# A nanobody interface on archaeal ribosomal protein uS10

The target was archaeal uS10, a protein of the small ribosomal subunit.

Target sequence: MLVIVMPARTTRAPQHPRRGIREVKITLISRDHRILTKIAEELRQKALDKGVRVRGPIPLPTRRLIIPIRRSPDGRGTETIDHWEMRIHKRVLYIELTTPEILRDIMKTEFPTEVEVEMRMIER

Starting nanobody: EVQLVESGGGLVQTGDSLRLSCAASGSFIINVRMAWFRQAPGKQRELVARVRNTRNPTYADFAKVRFTISRDTAKQTVYLQMSSLRPEDTAVYYCAVEGLAQRYWGQGTQVTVSS

Predicted starting complex, target first:
Amino acid sequence: MLVIVMPARTTRAPQHPRRGIREVKITLISRDHRILTKIAEELRQKALDKGVRVRGPIPLPTRRLIIPIRRSPDGRGTETIDHWEMRIHKRVLYIELTTPEILRDIMKTEFPTEVEVEMRMIER
Amino acid sequence: EVQLVESGGGLVQTGDSLRLSCAASGSFIINVRMAWFRQAPGKQRELVARVRNTRNPTYADFAKVRFTISRDTAKQTVYLQMSSLRPEDTAVYYCAVEGLAQRYWGQGTQVTVSS
């Protein structure tokens, strides 16, 4: 028997903020893109559960950091330097603050230590 | 963007206590380490203390006994309680937020300890 997948109710969020509505801009930053996807979806779902409009997650450009690492000598007295790459991924969400409960729910989210979270209030 | 504002510096005498404060504004800082650094004239900037939440702070050797770092996450503020101040503690004290990719600095607050 085939499972019939109901189409998700898709209300495509507007690409632009609504005037006069306060929003919180949440920037999620991590070395692990998979945890960012998980946390972004969790925050998005919290907003949807409260009937609150959300925009994003919007991926921002990945920052690459090159870290020179000294390798063990090969026994000849010459030194070889490896370059380790650290990638920093970012996601942005905008959540309208149309109900006071949403901010409390966001603040109750348990963020992993791998994820840096910045929040900024926006009044436009 | 995170903005950091230090306060509480000033001129004090040897043996006095001071409490430095660092408030974050513009953005709420969640799940990051915050730290105090200091820079005396002619010397390199050095760590004083750091903390992620309110647990397990790390101190430089010179600060372990006399200084206490604490954090009020509700007010987005980090403190440095300094006691038994000595002239060698004279420096500009900087607050920092230690992000994954970069460190954000405040403007610094001058602490001067006279004999």

The site centred on the target strand from Glu116 to Arg120, the loop before it and a neighbouring strand bearing Ile29 and Ser30. The binder's CDR1 ran along the first strand, pairing backbone to backbone, while CDR3 lay beside it. Numbering is sequential along each chain, not an antibody scheme.

All structures and outcomes here were computed, and none was checked by experiment. Each mutant was built from and compared with the incumbent, the best design up to that point.

## CDR1 and CDR3 along the target strand

The first mutant combined S27G and V32L, and it ranked worse than the starting design. The binder's Ser27 had donated a hydrogen bond to target Glu118, and its Val32 had rested against target Glu116. Glycine has no hydroxyl and leucine needs more room, but the complex could not be modelled reliably, so neither explanation could be checked.

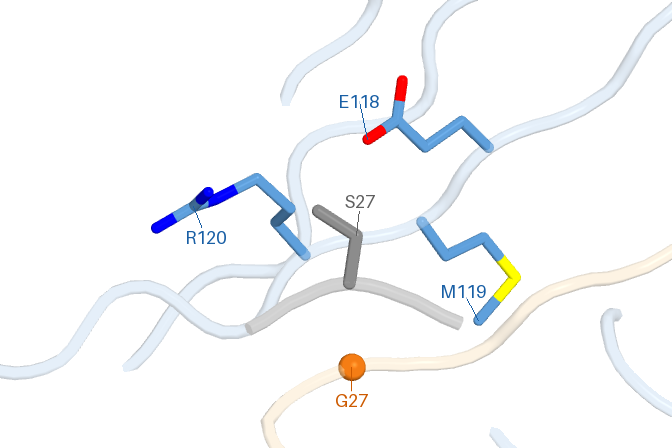
S27G near target Glu118, Met119 and Arg120, with the old side chain in gray, the new in orange and target residues in blue. Each close-up shows one of several predicted models, with close polar atoms joined by dashes; the text follows the consensus of the predictions, so the two can differ.

With N31L and L100A, predicted binding was weaker, and the binder's placement was uncertain. Its Asn31 had hydrogen-bonded to the backbone of target Pro112 and Val115, which a leucine side chain cannot do. Its Leu100 had covered target Ile29, Ser30 and Glu116, a surface that alanine was probably too short to span.

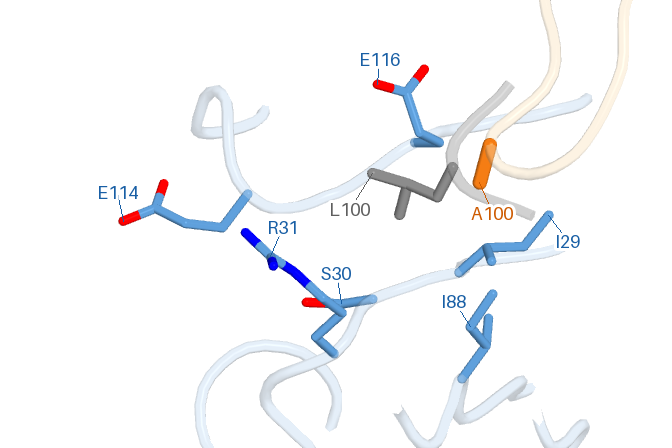
L100A beside target Ile29, Ser30, Ile88 and Glu116.

The pair I29H and G99F was expected to reduce affinity sharply. The binder's Ile29 had only grazed target Val117, and its Gly99 had grazed target Glu116. Rings at these margins may have crowded the interface, although no trustworthy structure emerged to show it.

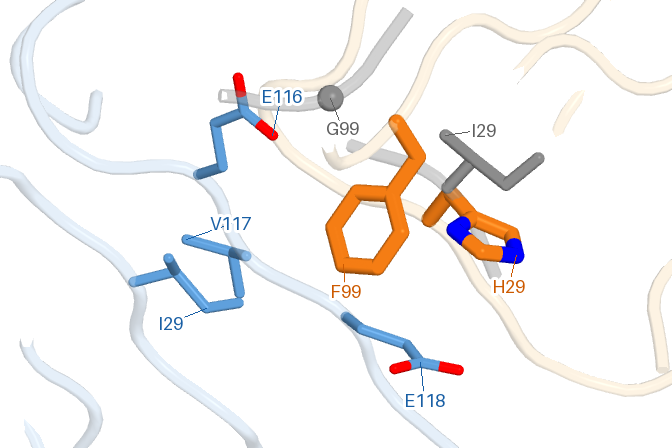
G99F and I29H near target Ile29, Glu116, Val117 and Glu118.

A mutant carrying G26V, F28Y, I30V and N31Q ranked worse, with no dependable binding geometry. The binder's Phe28 had lain against target Met119 and Met121, and its Ile30 against target Phe111, Val117 and Met119. The substitutions added a hydroxyl to this oily patch, trimmed one side chain, lengthened the amide of binder Asn31 and enlarged peripheral binder Gly26. Their effects could not be separated.

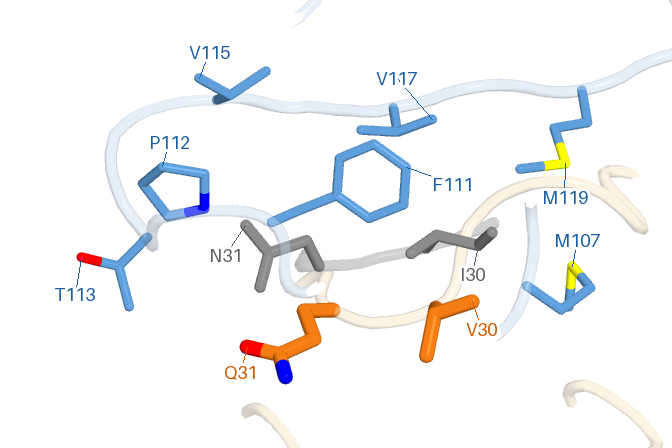
N31Q and I30V, laid onto the earlier design's pose, with target Phe111, Pro112, Val115 and Val117.

For F28L with N31E, the predicted effect was strongly negative, and the docking was unresolved. Leucine offered the target's methionines less surface than the binder's Phe28 had. Glutamate, unlike the binder's Asn31, has no side-chain hydrogen bond donor, so it probably sat poorly among the target loop's backbone carbonyls.

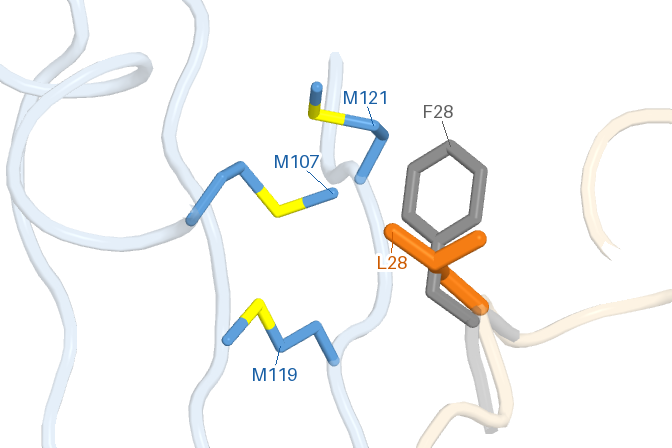
F28L beside target Met107, Met119 and Met121.

Combining S27Y and G99P gave weaker predicted binding. Tyrosine would carry its hydroxyl well beyond the point where binder Ser27 met target Glu118, and proline would constrain the CDR3 backbone near target Glu116. Both explanations remained tentative without a credible model of the complex, and the starting design was still the incumbent.

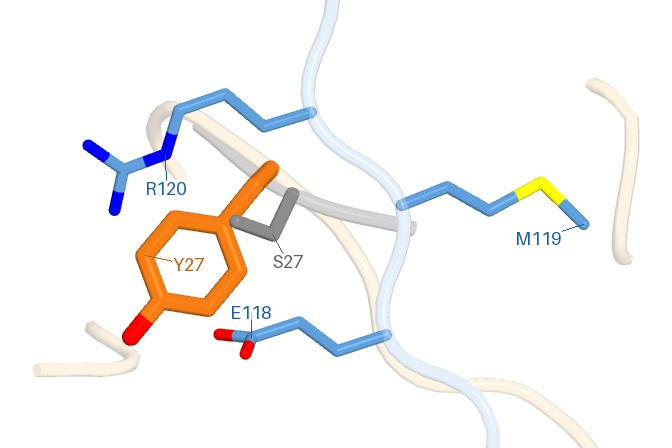
S27Y near target Glu118, Met119 and Arg120.

## The loops around target Glu116 and Val117

The mutant with T54N and G99T ranked far better and became the incumbent. Binder position 54, in CDR2, had no persistent contact before or after, and binder Thr99 only brushed target Glu116, as glycine had. The contacts changed elsewhere. The binder's Asn31 gained a hydrogen bond to the backbone of target Phe111 and a contact with Thr113, while its Leu100 reached target Ile88. Binder Phe28 left the side chains of target Met119 and Met121 and now lay against Met107, and binder Ile30 also lost target Met119. Threonine may have steadied CDR3, but neither substitution was tested alone.

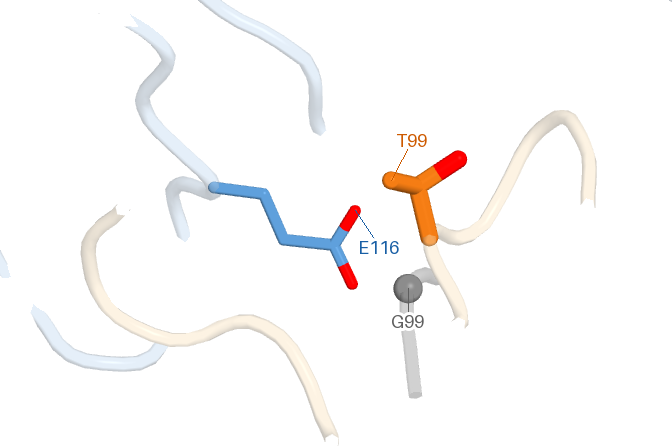
G99T beside target Glu116.

Next came S27Y with I30Y, for which the predicted effect was negative. Binder Tyr27 lay against target Glu118 and Arg120 but lacked the serine's hydrogen bond. Binder Tyr30 kept the contacts with target Phe111 and Val117, including the backbone pairing. Binder Ile29 lost touch with target Glu118, and binder Asn31 with target Thr113, suggesting that the larger rings had nudged CDR1.

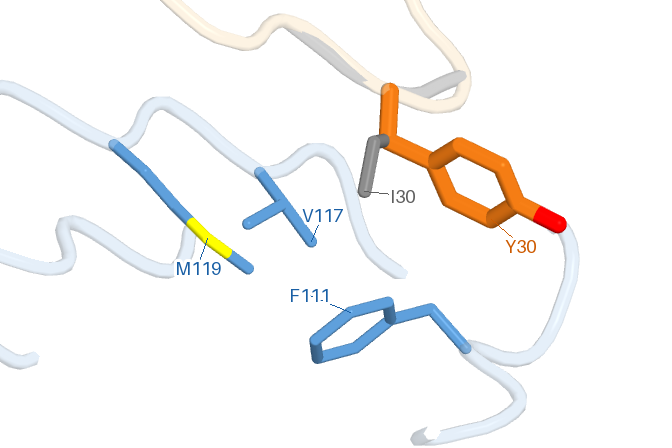
I30Y among target Phe111, Val117 and Met119.

G26N and I30T together left predicted binding essentially unchanged, so the incumbent stayed. Binder Asn26 skimmed target Met119 and Arg120, just as glycine had. Binder Thr30, branched like isoleucine but smaller and more polar, lost target Phe111 while keeping its side-chain and backbone contacts with target Val117. Binder Phe28 regained contact with target Met119, perhaps offsetting the loss.

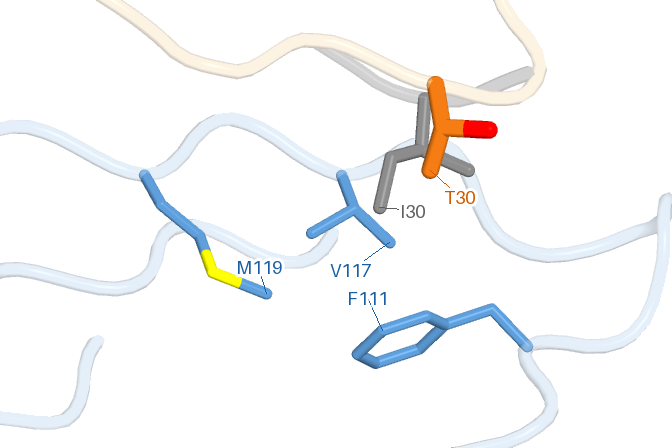
I30T beside target Phe111, Val117 and Met119.

The combination of F28W and A101Y ranked worse. Binder Trp28 kept the backbone bond to target Met119 and spread across target Met107, Met119 and Met121. Binder Tyr101 met target Arg63, Ile88 and Lys90, but the backbone hydrogen bond from binder Ala101 to target Arg63 disappeared. That loss may have mattered; the broader contact surface did not itself explain the result.

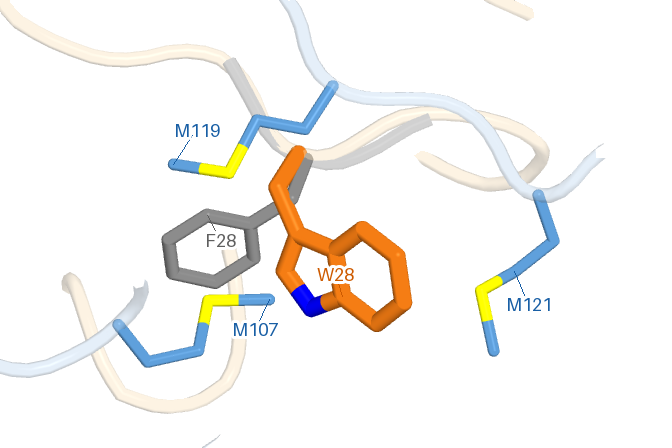
F28W against target Met107, Met119 and Met121.

## The CDR3 tip and the middle of CDR1

Together, G26E, N31D, L100W and Q102K were expected to reduce affinity greatly, and they yielded no convincing complex. Aspartate kept the shape of binder Asn31 but removed its donor group. Tryptophan may have been too large for the place binder Leu100 held among target Ile29, Ser30, Arg31, Ile88 and Glu116. The other two substitutions added charges where there had been little or no contact.

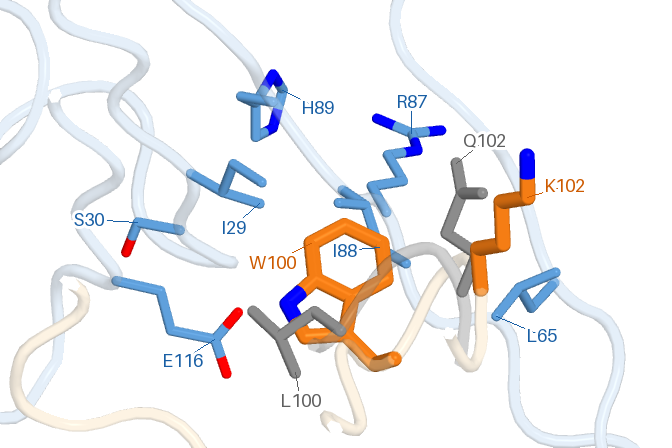
L100W and Q102K, laid onto the earlier design's pose, near target Ile29, Ser30, Ile88 and Glu116.

Predicted binding was much weaker for F28L, V32I, L100I and A101Y, and the binder's position was again unclear. Binder Phe28 had contacted target Met107, and binder Val32, Leu100 and Ala101 had lined the area around target Glu116 and Arg63. The new residues were all largely hydrophobic, which suggested that shape mattered as well as polarity.

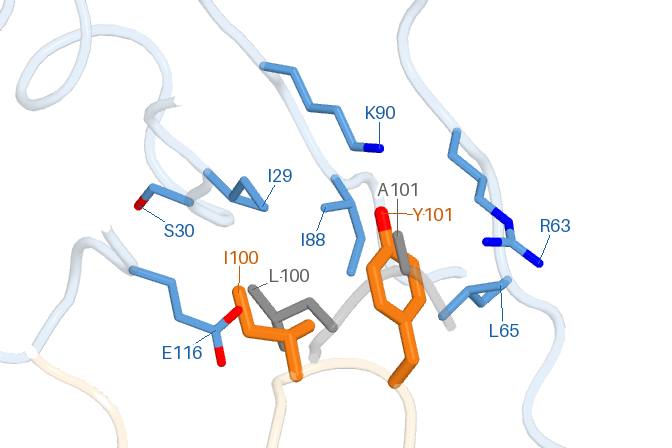
L100I and A101Y near target Ile29, Ser30, Arg63, Ile88 and Lys90.

With F28E and N31L, the design ranked worse. It also docked differently. Binder Glu28 formed a salt bridge with target Arg120 and paired its backbone with target Met121 instead of Met119. Binder Leu31 left the target loop for Met107, Val117 and Met119, taking over the backbone bond to the last. CDR1 had apparently slid along the strand, putting leucine on the hydrophobic patch at the cost of the asparagine's hydrogen bonds.

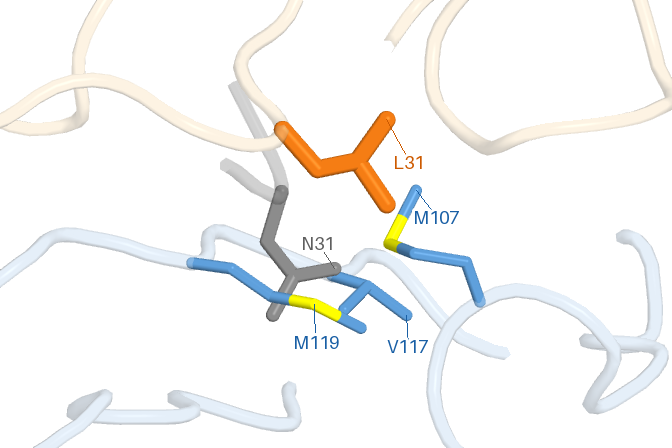
N31L with target Met107, Val117 and Met119, the old binder laid onto the new pose.

## CDR1 from target Phe111 to Arg120

The pairing of S27G and F28I was expected to enhance affinity, and this mutant became the incumbent. Binder Ile28 preserved the contact with target Met107 and the backbone bond to target Met119; its branched side chain generally suits an extended strand. Binder Gly27 gave up the hydrogen bond to target Glu118, and binder Ile29 lost contact with that residue too. However, the backbone of binder Val2 now bonded to the glutamate, possibly compensating.

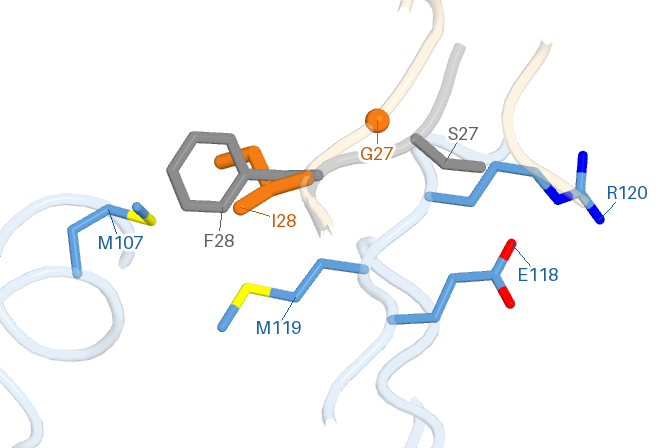
F28I and S27G near target Met107, Glu118, Met119 and Arg120.

For N31S and T99H, the predicted effect was strongly negative. Serine was probably too short to reproduce the bonds from binder Asn31 to the backbone of target Phe111, Pro112 and Val115. Histidine brought a ring to where binder Thr99 had just skirted target Ile29 and Glu116. The modelled complex was too uncertain to tell which mattered.

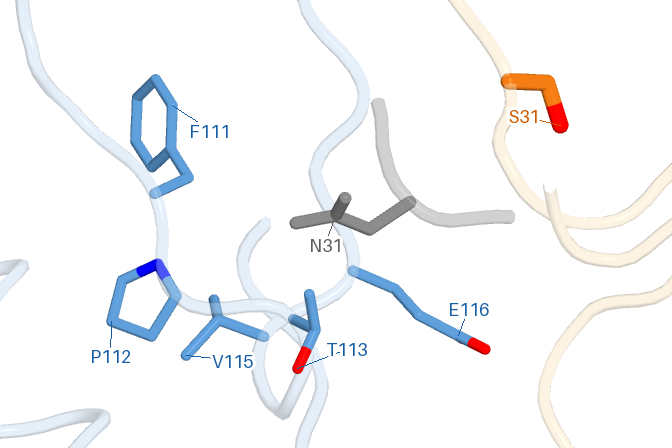
N31S, laid onto the earlier design's pose, beside target Phe111, Pro112, Thr113 and Val115.

A mutant bearing I28L, N31L, R52Y and E98N ranked far worse and could not be placed reliably. It changed the branching of the side chain against target Met107 and again removed the amide that held the target loop. Binder Arg52 and Glu98 had made only glancing contacts, with target Thr113 and Glu116 respectively, though they might have supported the binder's loops.

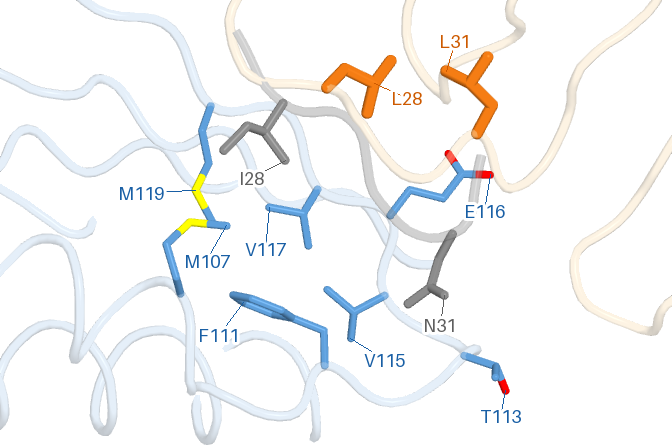
I28L and N31L, laid onto the earlier design's pose, near target Met107, Phe111, Val115 and Met119.

With G27S, I29L, R33K and N53S, predicted binding was stronger, and the mutant replaced the incumbent. The restored binder Ser27 hydrogen-bonded to target Glu118 again, displacing binder Val2, and binder Leu29 settled against the same glutamate. Binder positions 33 and 53 stayed clear of the target. The contacts around target Glu118 offered the likeliest explanation, although indirect effects remained possible.

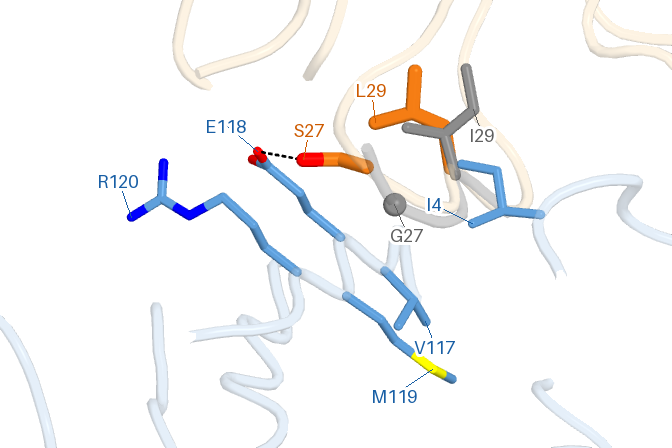
G27S and I29L beside target Val117, Glu118, Met119 and Arg120.

The set S27G, L29F, N31R and Y104R was expected to reduce affinity markedly. Binder Arg104 turned the tyrosine's hydrogen bond with target Glu118 into a salt bridge, binder Phe29 kept contact with that glutamate, and binder Gly27 lost its hold on it. Binder Arg31 still bonded to the backbone of target Phe111 and Pro112 but no longer to Val115. The lost hydrogen bonds may have outweighed both the salt bridge and a new contact between binder Thr99 and target Ile29.

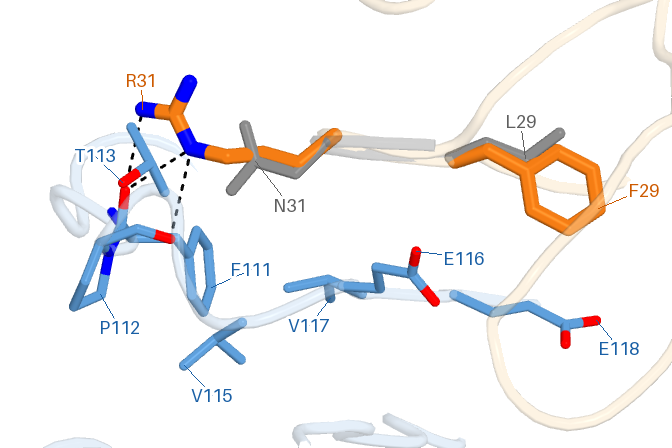
N31R and L29F near target Phe111, Pro112, Val115 and Glu118.

## The interface as a whole

The best design carried F28I, I29L, R33K, N53S, T54N and G99T, with Ser27 restored. It ranked far better than the start, and its interface was predicted with confidence.

Final sequence: EVQLVESGGGLVQTGDSLRLSCAASGSILINVKMAWFRQAPGKQRELVARVRSNRNPTYADFAKVRFTISRDTAKQTVYLQMSSLRPEDTAVYYCAVETLAQRYWGQGTQVTVSS

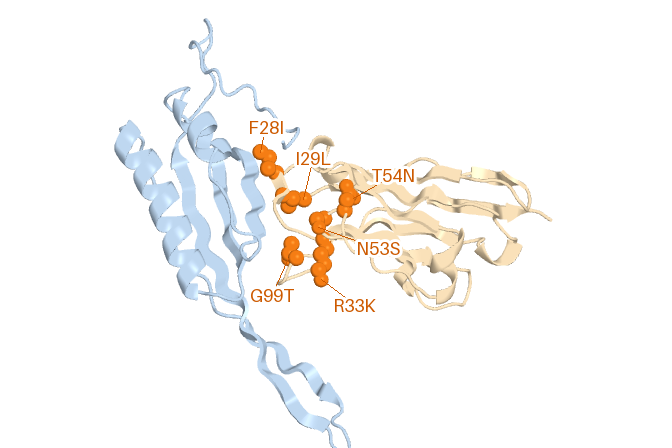
The whole final complex, with the target in pale blue, the binder in pale orange and side chains that differ from the start as orange spheres.

The predictions favored a CDR1 paired with the target strand, with the backbones of binder positions 28 and 30 bonded to target Met119 and Val117. Isoleucine suited both, facing target Met107 from 28 and target Phe111 and Val117 from 30, where threonine appeared tolerable. Binder Asn31 supplied a compact, neutral donor for the target loop backbone, and binder Leu100 fitted between target Ile29, Ile88 and Glu116. Every mutant that replaced either ranked worse, though always with other substitutions present.

Around target Glu118, the predictions favored the hydroxyls of binder Ser27 and Tyr104 with Leu29 alongside, although glycine at 27 was workable in one setting. At binder position 99, threonine accompanied the largest gain. They argued against rings at binder positions 27, 29, 30, 99 and 101, against charge at 31, and against trading hydrogen bonds for extra bulk or a salt bridge.